A tyrosine, the only aromatic residue at the site considered here, lies in a loop of a DUF5076 domain-containing protein from Caulobacter. Nearby are a pair of glutamates and a largely nonpolar helical surface ending in an aspartate.

The target sequence was: MRGRVHARSGMPEEVVMDALTVPAAALRDTSAVELARVWIAERGLHCSLKFGLYAEESVVMETTAWGIILADLAGHVADALSAEGMGPRSTLYEAIVGSFNVEATSPTAQRTGGAPAASG

The starting design, a helical minibinder of 93 residues, was: PEHKKFMARRVLQQIITNAQDFIENGDAGKEKLLQNFYAVLGDEKEAKEFLEKFKEYLEELREKGISSPEAIIKFLFENSEKMKEFVKEALSN

Structure prediction before any mutation:
């Protein structure tokens, strides 16, 4: 992790992070919403999430919305890999979903009973 | 807000696709439709009851050779206040 933020009057100096750029569509659309930031840091996957967007006055449950968001993300990854020449988009997408299902049913990052994360 | 309309549109498209699959293949897509109705109604019993009414309607559509999105949307709009509001959100600009 490399921090970012240059100090202002009375504030700590910040390190500029090598973060991904905002997509052009999000810059053009004043209604755009950032949903998540996903980082590998300190030997783990760390996320900042904008949840609760579907909690009030929503006709769709939050869990359903996040399922669709995750599927769309998997689709974007498949598109990017296909563009890199890694195979047909549909084959890559199916591989991503398969790996998701394996991990979701048998997580490699979790242990019950206090196993230390540092051993992992 | 636009993010709510976006999700409503996605779920409506899922319902249409799953309903058309049910009409074409009989009983196919039933579990997906239950998930869709739970997502909108927020209650498992309510979702199951709505699904049973919907299945009867889909069987009628199948007998008539109808699988249009409009016929599917009409049922949603006319048979539950929560579904009506959901459809309004999904079709709004």
């Amino acid at each position: 992790m490399r921090g970012r933020v240059h100090a202002r009057s009375g504030m700590p100096e910040e390190v500029v992070m090598d973060a991904l750029t905002v997509p052009a569509a999000a810059l053009r659309d004043t209604s755009a919403v950032e949903l998540a930031r996903v980082w590998i840091a300190e030997r783990g996957l760390h996320c900042s999430l904008k949840f609760g967007l579907y909690a009030e006055e929503s006709v769709v449950m939050e869990t359903t919305a996040w399922g669709i968001i995750l599927a769309d993300l998997a689709g974007h990854v498949a598109d990017a890999l296909s563009a890199e020449g890694m195979g047909p988009r549909s084959t890559l997408y199916e591989a991503i979903v398969g790996s998701f299902n394996v991990e979701a049913t048998s997580p490699t990052a979790q242990r019950t009973g206090g196993a230390p994360a540092a051993s992992g | 807000p636009e993010h709510k309309k976006f999700m409503a549109r996605r779920v409506l498209q899922q319902i249409i696709t799953n309903a058309q699959d049910f009409i074409e293949n009989g009983d196919a897509g039933k579990e997906k439709l239950l998930q869709n109705f739970y997502a909108v109604l927020g209650d498992e019993k309510e979702a199951k009851e709505f699904l049973e009414k919907f299945k009867e309607y889909l069987e009628e559509l199948r007998e008539k050779g109808i699988s249009s999105p409009e016929a599917i949307i009409k049922f949603l709009f006319e048979n539950s206040e929560k579904m009506k509001e959901f459809v309004k959100e999904a079709l709004s600009n």

All structures were computed, and every effect on binding was judged from a predicted interface rather than measured. Each candidate was made from the best design so far, called the baseline, and compared with it.

The first candidate carried A39G, in the binder's second helix. The starting design had no reliable pose, so A39 had no assignable partner. With the edit, binding was predicted to be better, and this became the baseline. G39 formed a backbone-to-backbone hydrogen bond with the target's M61. Removing the methyl group probably let the main chains approach each other.

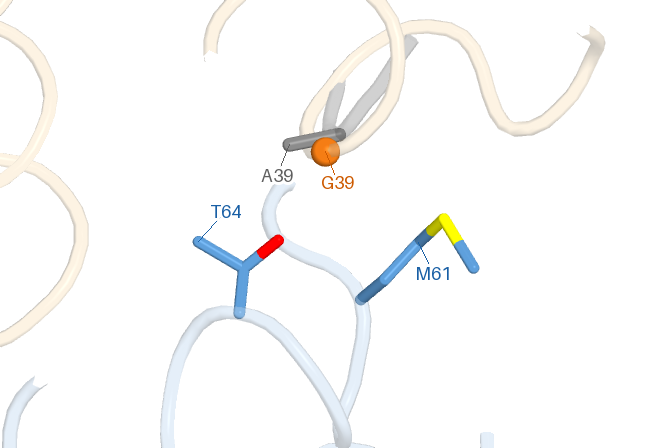
A39G beside the target's M61 and T64, with the old side chain gray, the new one orange and target residues blue. In every panel, a dashed line is a polar contact in that particular model; the text follows the consensus of the predictions, so the two can differ.

Y38L replaced a neighbouring tyrosine that rested on the target's M61. Predicted engagement persisted essentially unchanged, and the baseline stood. Leucine only grazed M61, suggesting that the ring's contact contributed little.

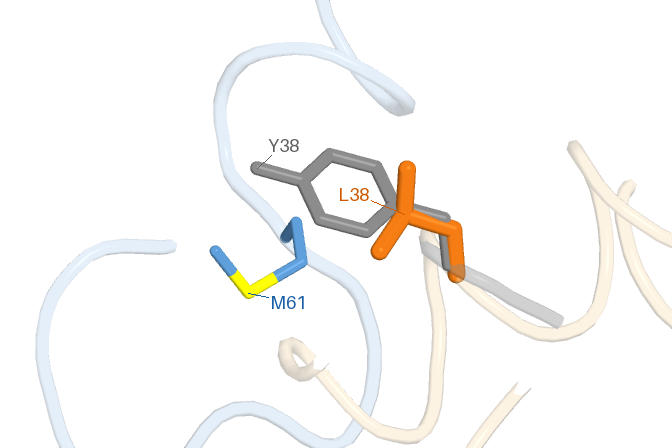
Y38L beside the target's M61.

R10L, Q14K, F86L and E89F came together. In the first helix, R10 lay against the target's I68 and formed a salt bridge with its D72, while Q14 brushed I68. In the fifth, F86 covered the target's V59 and V60, and E89 met V59. The result was a looser predicted binder, with no dependable pose. Losing the arginine's charge pairing may have mattered, but no edit was isolated.

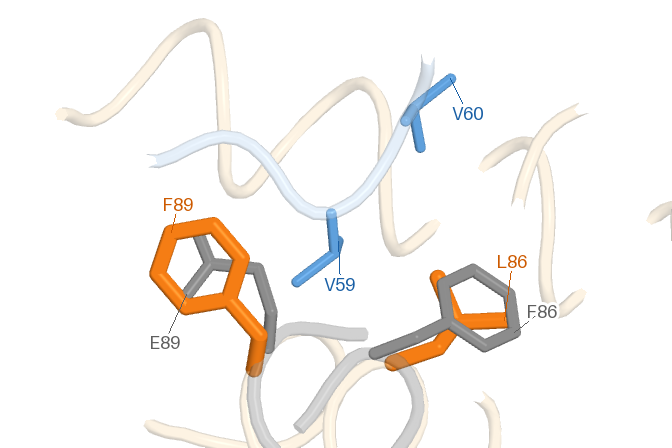
F86L and E89F beside the target's V59 and V60.

Q35H changed a second-helix residue with no lasting target contact. Binding was expected to be comparable, and the edit was set aside. Histidine found no steady partner either.

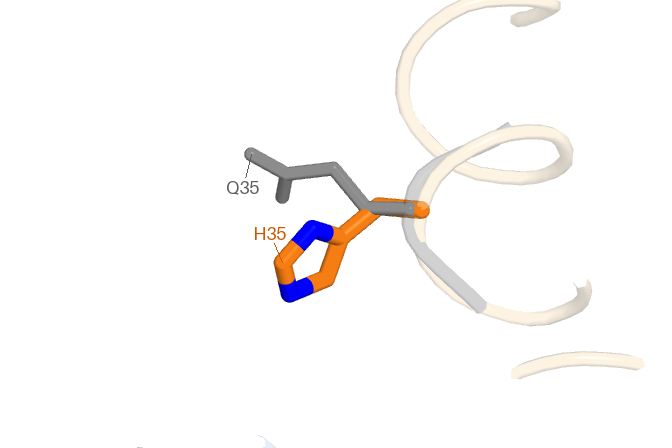
Q35H, with no target residue close enough to draw.

E89K reversed the charge of a side chain lying on the target's V59. Modelled engagement held level, and the baseline was retained. Lysine still met V59, which can presumably use the hydrocarbon stem of either residue. The binder's K4 gained contact with the target's S58, while H3 lost a backbone hydrogen bond to the target's Y54.

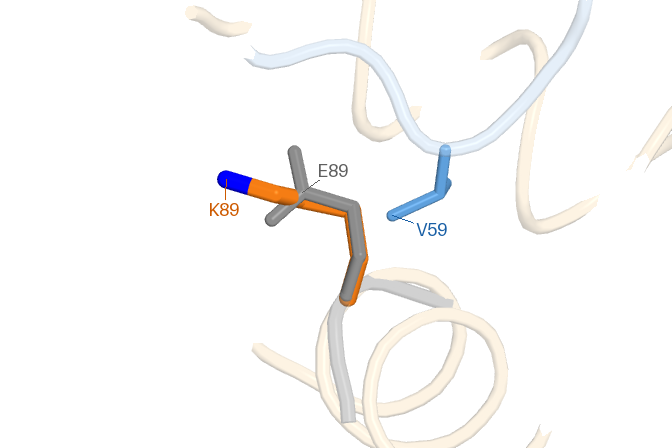
E89K beside the target's V59.

The next candidate combined A8R with Q35H, Y38L and E89K. A8, in the first helix, had skimmed the target's V59 and V60; Q35 had no steady partner, Y38 met the target's M61, and E89 its V59. This was a far tighter predicted binder, and all four edits entered the baseline.

The pose shifted. R8 formed salt bridges with the target's E56 and E57, K89 paired with E56, and H35 and L38 settled on the target's V60. The binder's V11 reached M61, and H3 gained contact with the target's V33 and a new hydrogen bond to Y54, although H3 and K4 gave up hydrogen bonds involving the loop backbone. Positive charge facing the acidic loop was a plausible cause. The other three edits had each been neutral alone, but A8R was never tried singly, so the credit belonged to the combination.

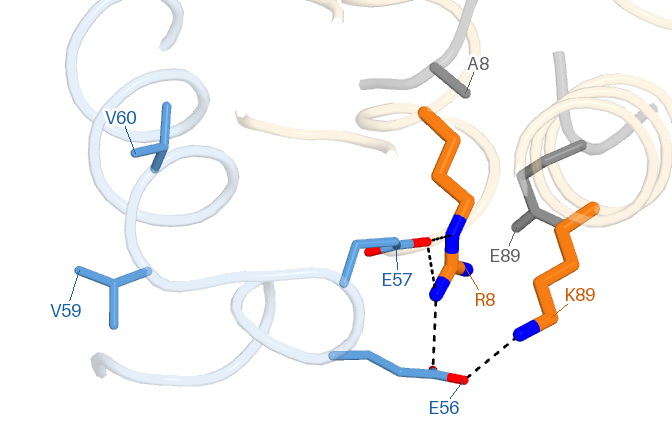
A8R and E89K beside the target's E56, E57, V59 and V60.

L38H and V40R replaced second-helix residues resting on the target's V60 and M61, respectively. Binding was predicted to be far poorer. Neither new side chain held a contact, and the pose moved: the binder's V11 and L12 gained packing on the target helix, but H3 left the target's L53 and Y54, and Q14 left its I68. Polar groups probably suited this greasy patch badly.

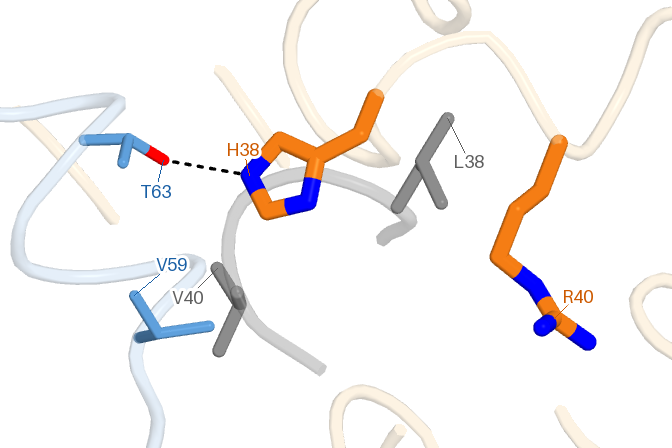
V40R and L38H near the target's V59 and T63, with the old binder laid onto the new pose.

F6G and R10K altered the first helix, where F6 had no steady target contact and R10 engaged the target's I68 and D72. Computed engagement waned sharply. Lysine kept those partners, yet V40 and F86 lost the target's M61, and K89 lost its E56. Glycine may have destabilized the helix, though the edits were not separated.

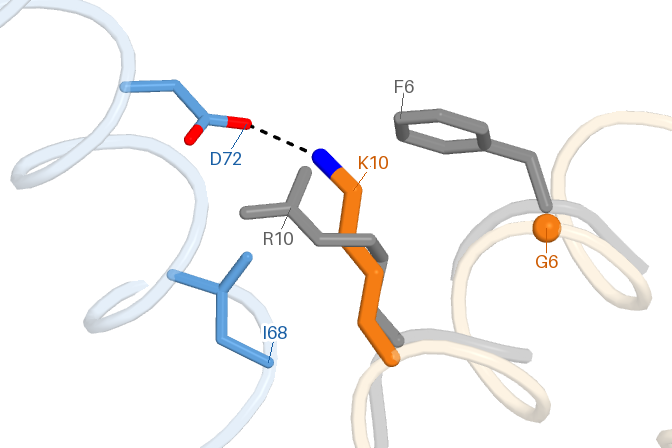
R10K and F6G with the target's I68 and D72.

H3P was paired with G39A. H3 had nestled among the target's V33, L53 and Y54, hydrogen bonding to the tyrosine, and G39's backbone now bonded to the target's S58. The result was a much looser predicted binder. Proline kept V33 and made a backbone hydrogen bond to Y54, but lost the packing on L53 and Y54. Alanine kept the S58 bond and touched the target's V60 and M61. V40 left M61, and R8 and K89 lost E56. Either the missing imidazole or the restored methyl could have unseated the binder.

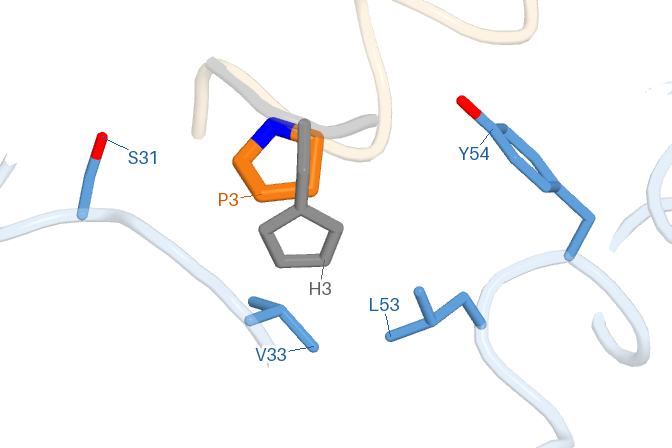
H3P beside the target's S31, V33, L53 and Y54.

L38A and G39F changed the leucine on the target's V60 and the glycine bonded to its S58. Binding was expected to be far poorer, and no credible pose emerged. A phenyl ring probably could not fit where the backbone approached so closely, although trimming the leucine may also have contributed.

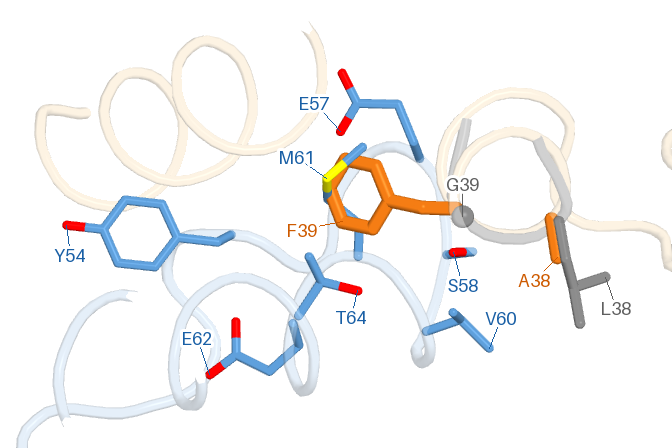
G39F and L38A laid onto the earlier pose, among target residues including S58, V60 and M61.

R8F replaced the arginine paired with the target's E56 and E57. Predicted engagement fell steeply. The ring lay on the target's V59 and V60, and the binder's E2 gained contact with the target's S31, but K89 lost E56 and V40 lost M61. This single edit suggested that nonpolar contact could not substitute for charge pairing at position 8.

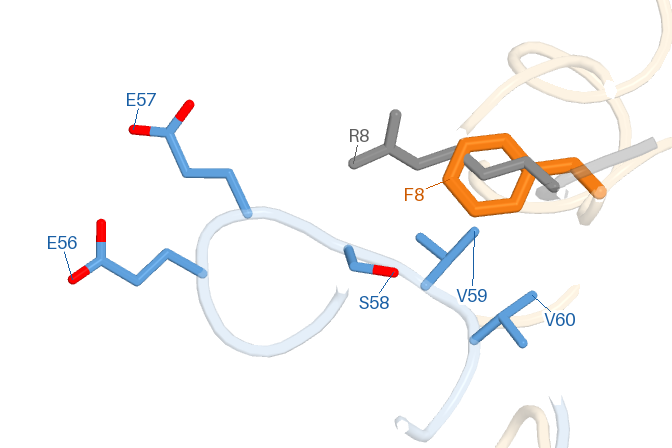
R8F beside the target's E56, E57, S58, V59 and V60.

R8K and L38Q changed that same arginine and the leucine on the target's V60. The candidate was a looser predicted binder. Glutamine still met V60, and K8 paired with the target's E57, but neither K8 nor K89 held E56. Arginine's broad guanidinium group may span neighbouring carboxylates better than lysine's amine, though the polar glutamine could share the blame.

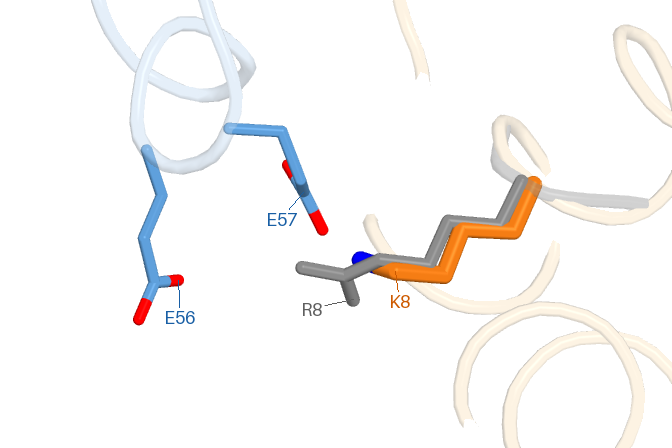
R8K beside the target's E56 and E57.

S67D altered a binder loop residue with no steady target contact. Binding was predicted to be comparable, and the baseline stayed. Aspartate likewise found no partner.

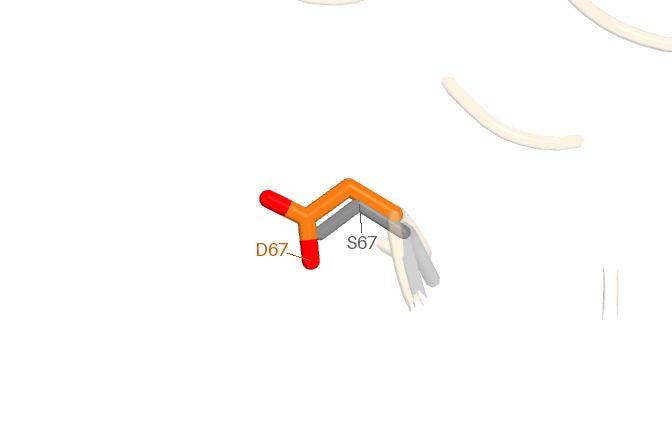
S67D, with no target residue close enough to draw.

E2N changed a first-helix residue that just brushed the target's S31. Modelled engagement weakened greatly. Asparagine brushed S31 too, but the binder's K4 left the target's Y54 and paired with its E56, which K89 lost. The slight contact at position 2 did not explain so large an effect; glutamate may have helped stabilize the start of the helix.

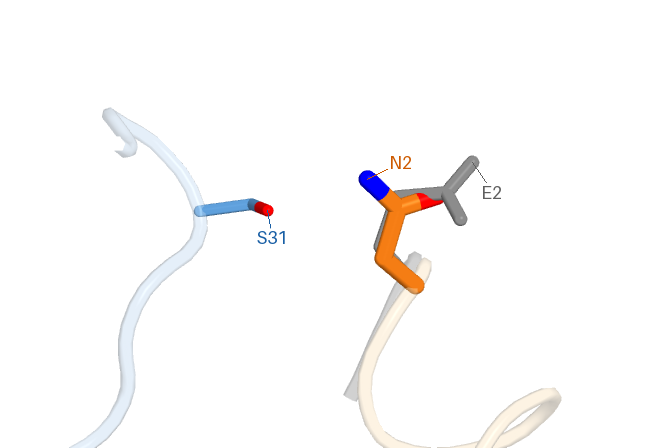
E2N beside the target's S31.

E2M, R8E, R10A and F86Y were combined. Among target residues, E2 had grazed S31, R8 had paired with E56 and E57, R10 had engaged I68 and D72, and F86 had rested on M61. This was a far looser predicted binder, without a reliable pose. Placing a carboxylate against the acidic loop while removing D72's partner was probably costly, but individual effects could not be assigned.

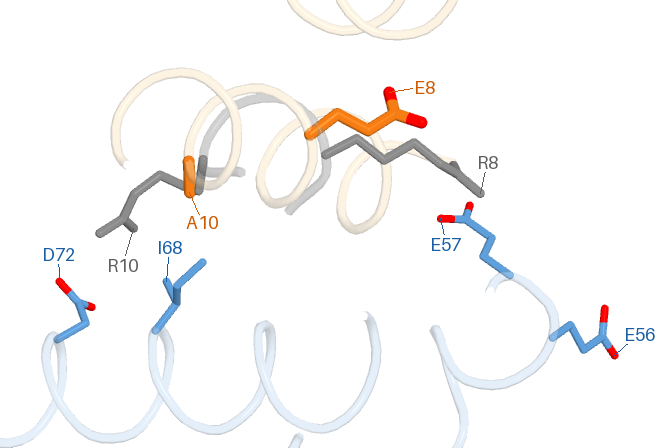
R10A and R8E with the target's E56, E57, I68 and D72.

V40A shortened the valine lying on the target's M61. Binding was expected to be much poorer. Alanine lost M61 and barely reached the target's E57, suggesting that this position needed more nonpolar bulk.

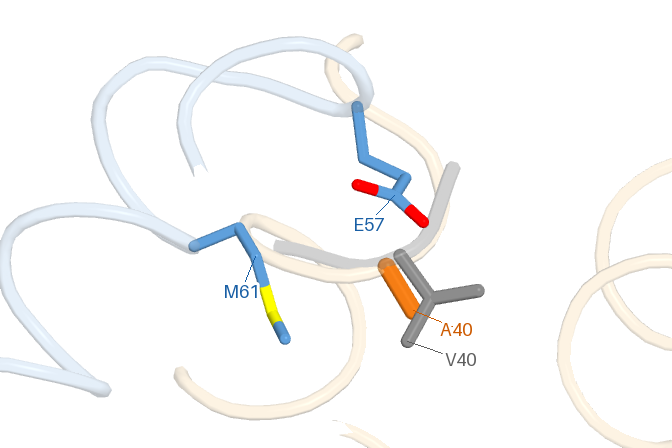
V40A beside the target's E57 and M61.

E2H came with G42S. E2 had skimmed the target's S31, and G42, in a binder loop, its E57 and S58. Computed engagement waned. Those light contacts persisted, but H3 and K4 lost their packing on the target's Y54, and R8 lost its E56. Since E2N had also disturbed this region, losing the glutamate was a plausible but unproven cause.

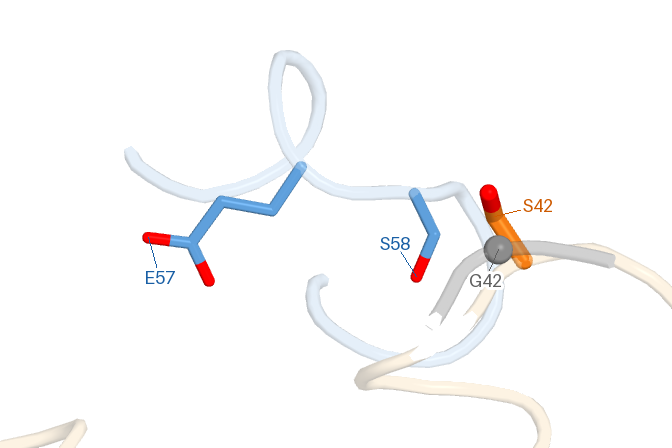
G42S beside the target's E57 and S58.

S67D was tried again, with M83A in the fifth helix; neither original residue touched the target steadily. The result was a tighter predicted binder, and both edits were kept. Neither new residue made a lasting contact, so the contacts did not explain the gain. As S67D alone had been neutral, M83A probably mattered, by itself or with the aspartate, perhaps through the binder's internal packing.

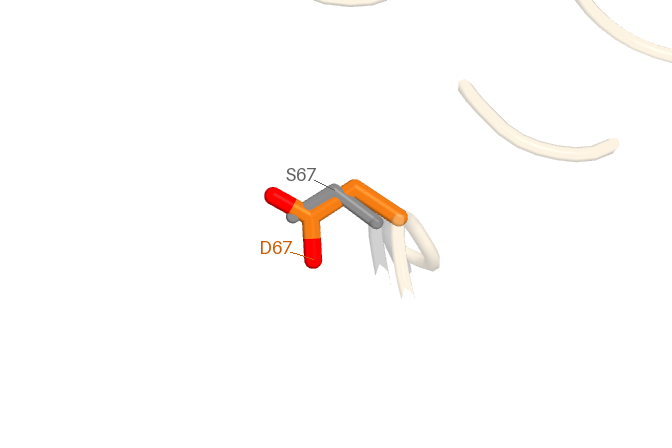
S67D, with no target residue near enough to be shown.

That candidate was the best overall, with a confidently modelled interface and far better predicted binding than the start. It carried A8R, Q35H, Y38L, A39G, S67D, M83A and E89K.

Its sequence was: PEHKKFMRRRVLQQIITNAQDFIENGDAGKEKLLHNFLGVLGDEKEAKEFLEKFKEYLEELREKGIDSPEAIIKFLFENSEKAKEFVKKALSN

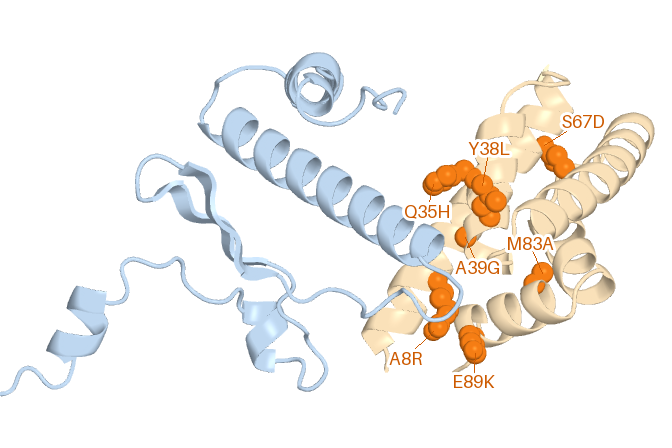
The final complex, with the target pale blue, the binder pale orange and side chains differing from the start as orange spheres.

The predictions favored positive charge facing the target's acids: arginine at binder position 8 for E56 and E57, lysine at 89 for E56, and arginine at 10 for D72. Around the target's Y54 they favored H3, which both packed and hydrogen bonded, together with K4 and M7. The target's nonpolar helix was covered by H35 and L38 at V60, V11 and F86 at M61, and M7, R10 and Q14 at I68, with M7 also reaching A65 and I69. Glycine at 39 suited a close backbone approach to the target's S58. Valine at 40 and glutamate at 2 appeared worth keeping, though neither was among the final design's main contacts.

The predictions disfavored an aromatic ring at 8, alanine at 40 and asparagine at 2. On weaker evidence from combined edits, they also disfavored an acid at 8, polar replacements at 38 and 40, added bulk at 39, and proline or glycine in the first helix.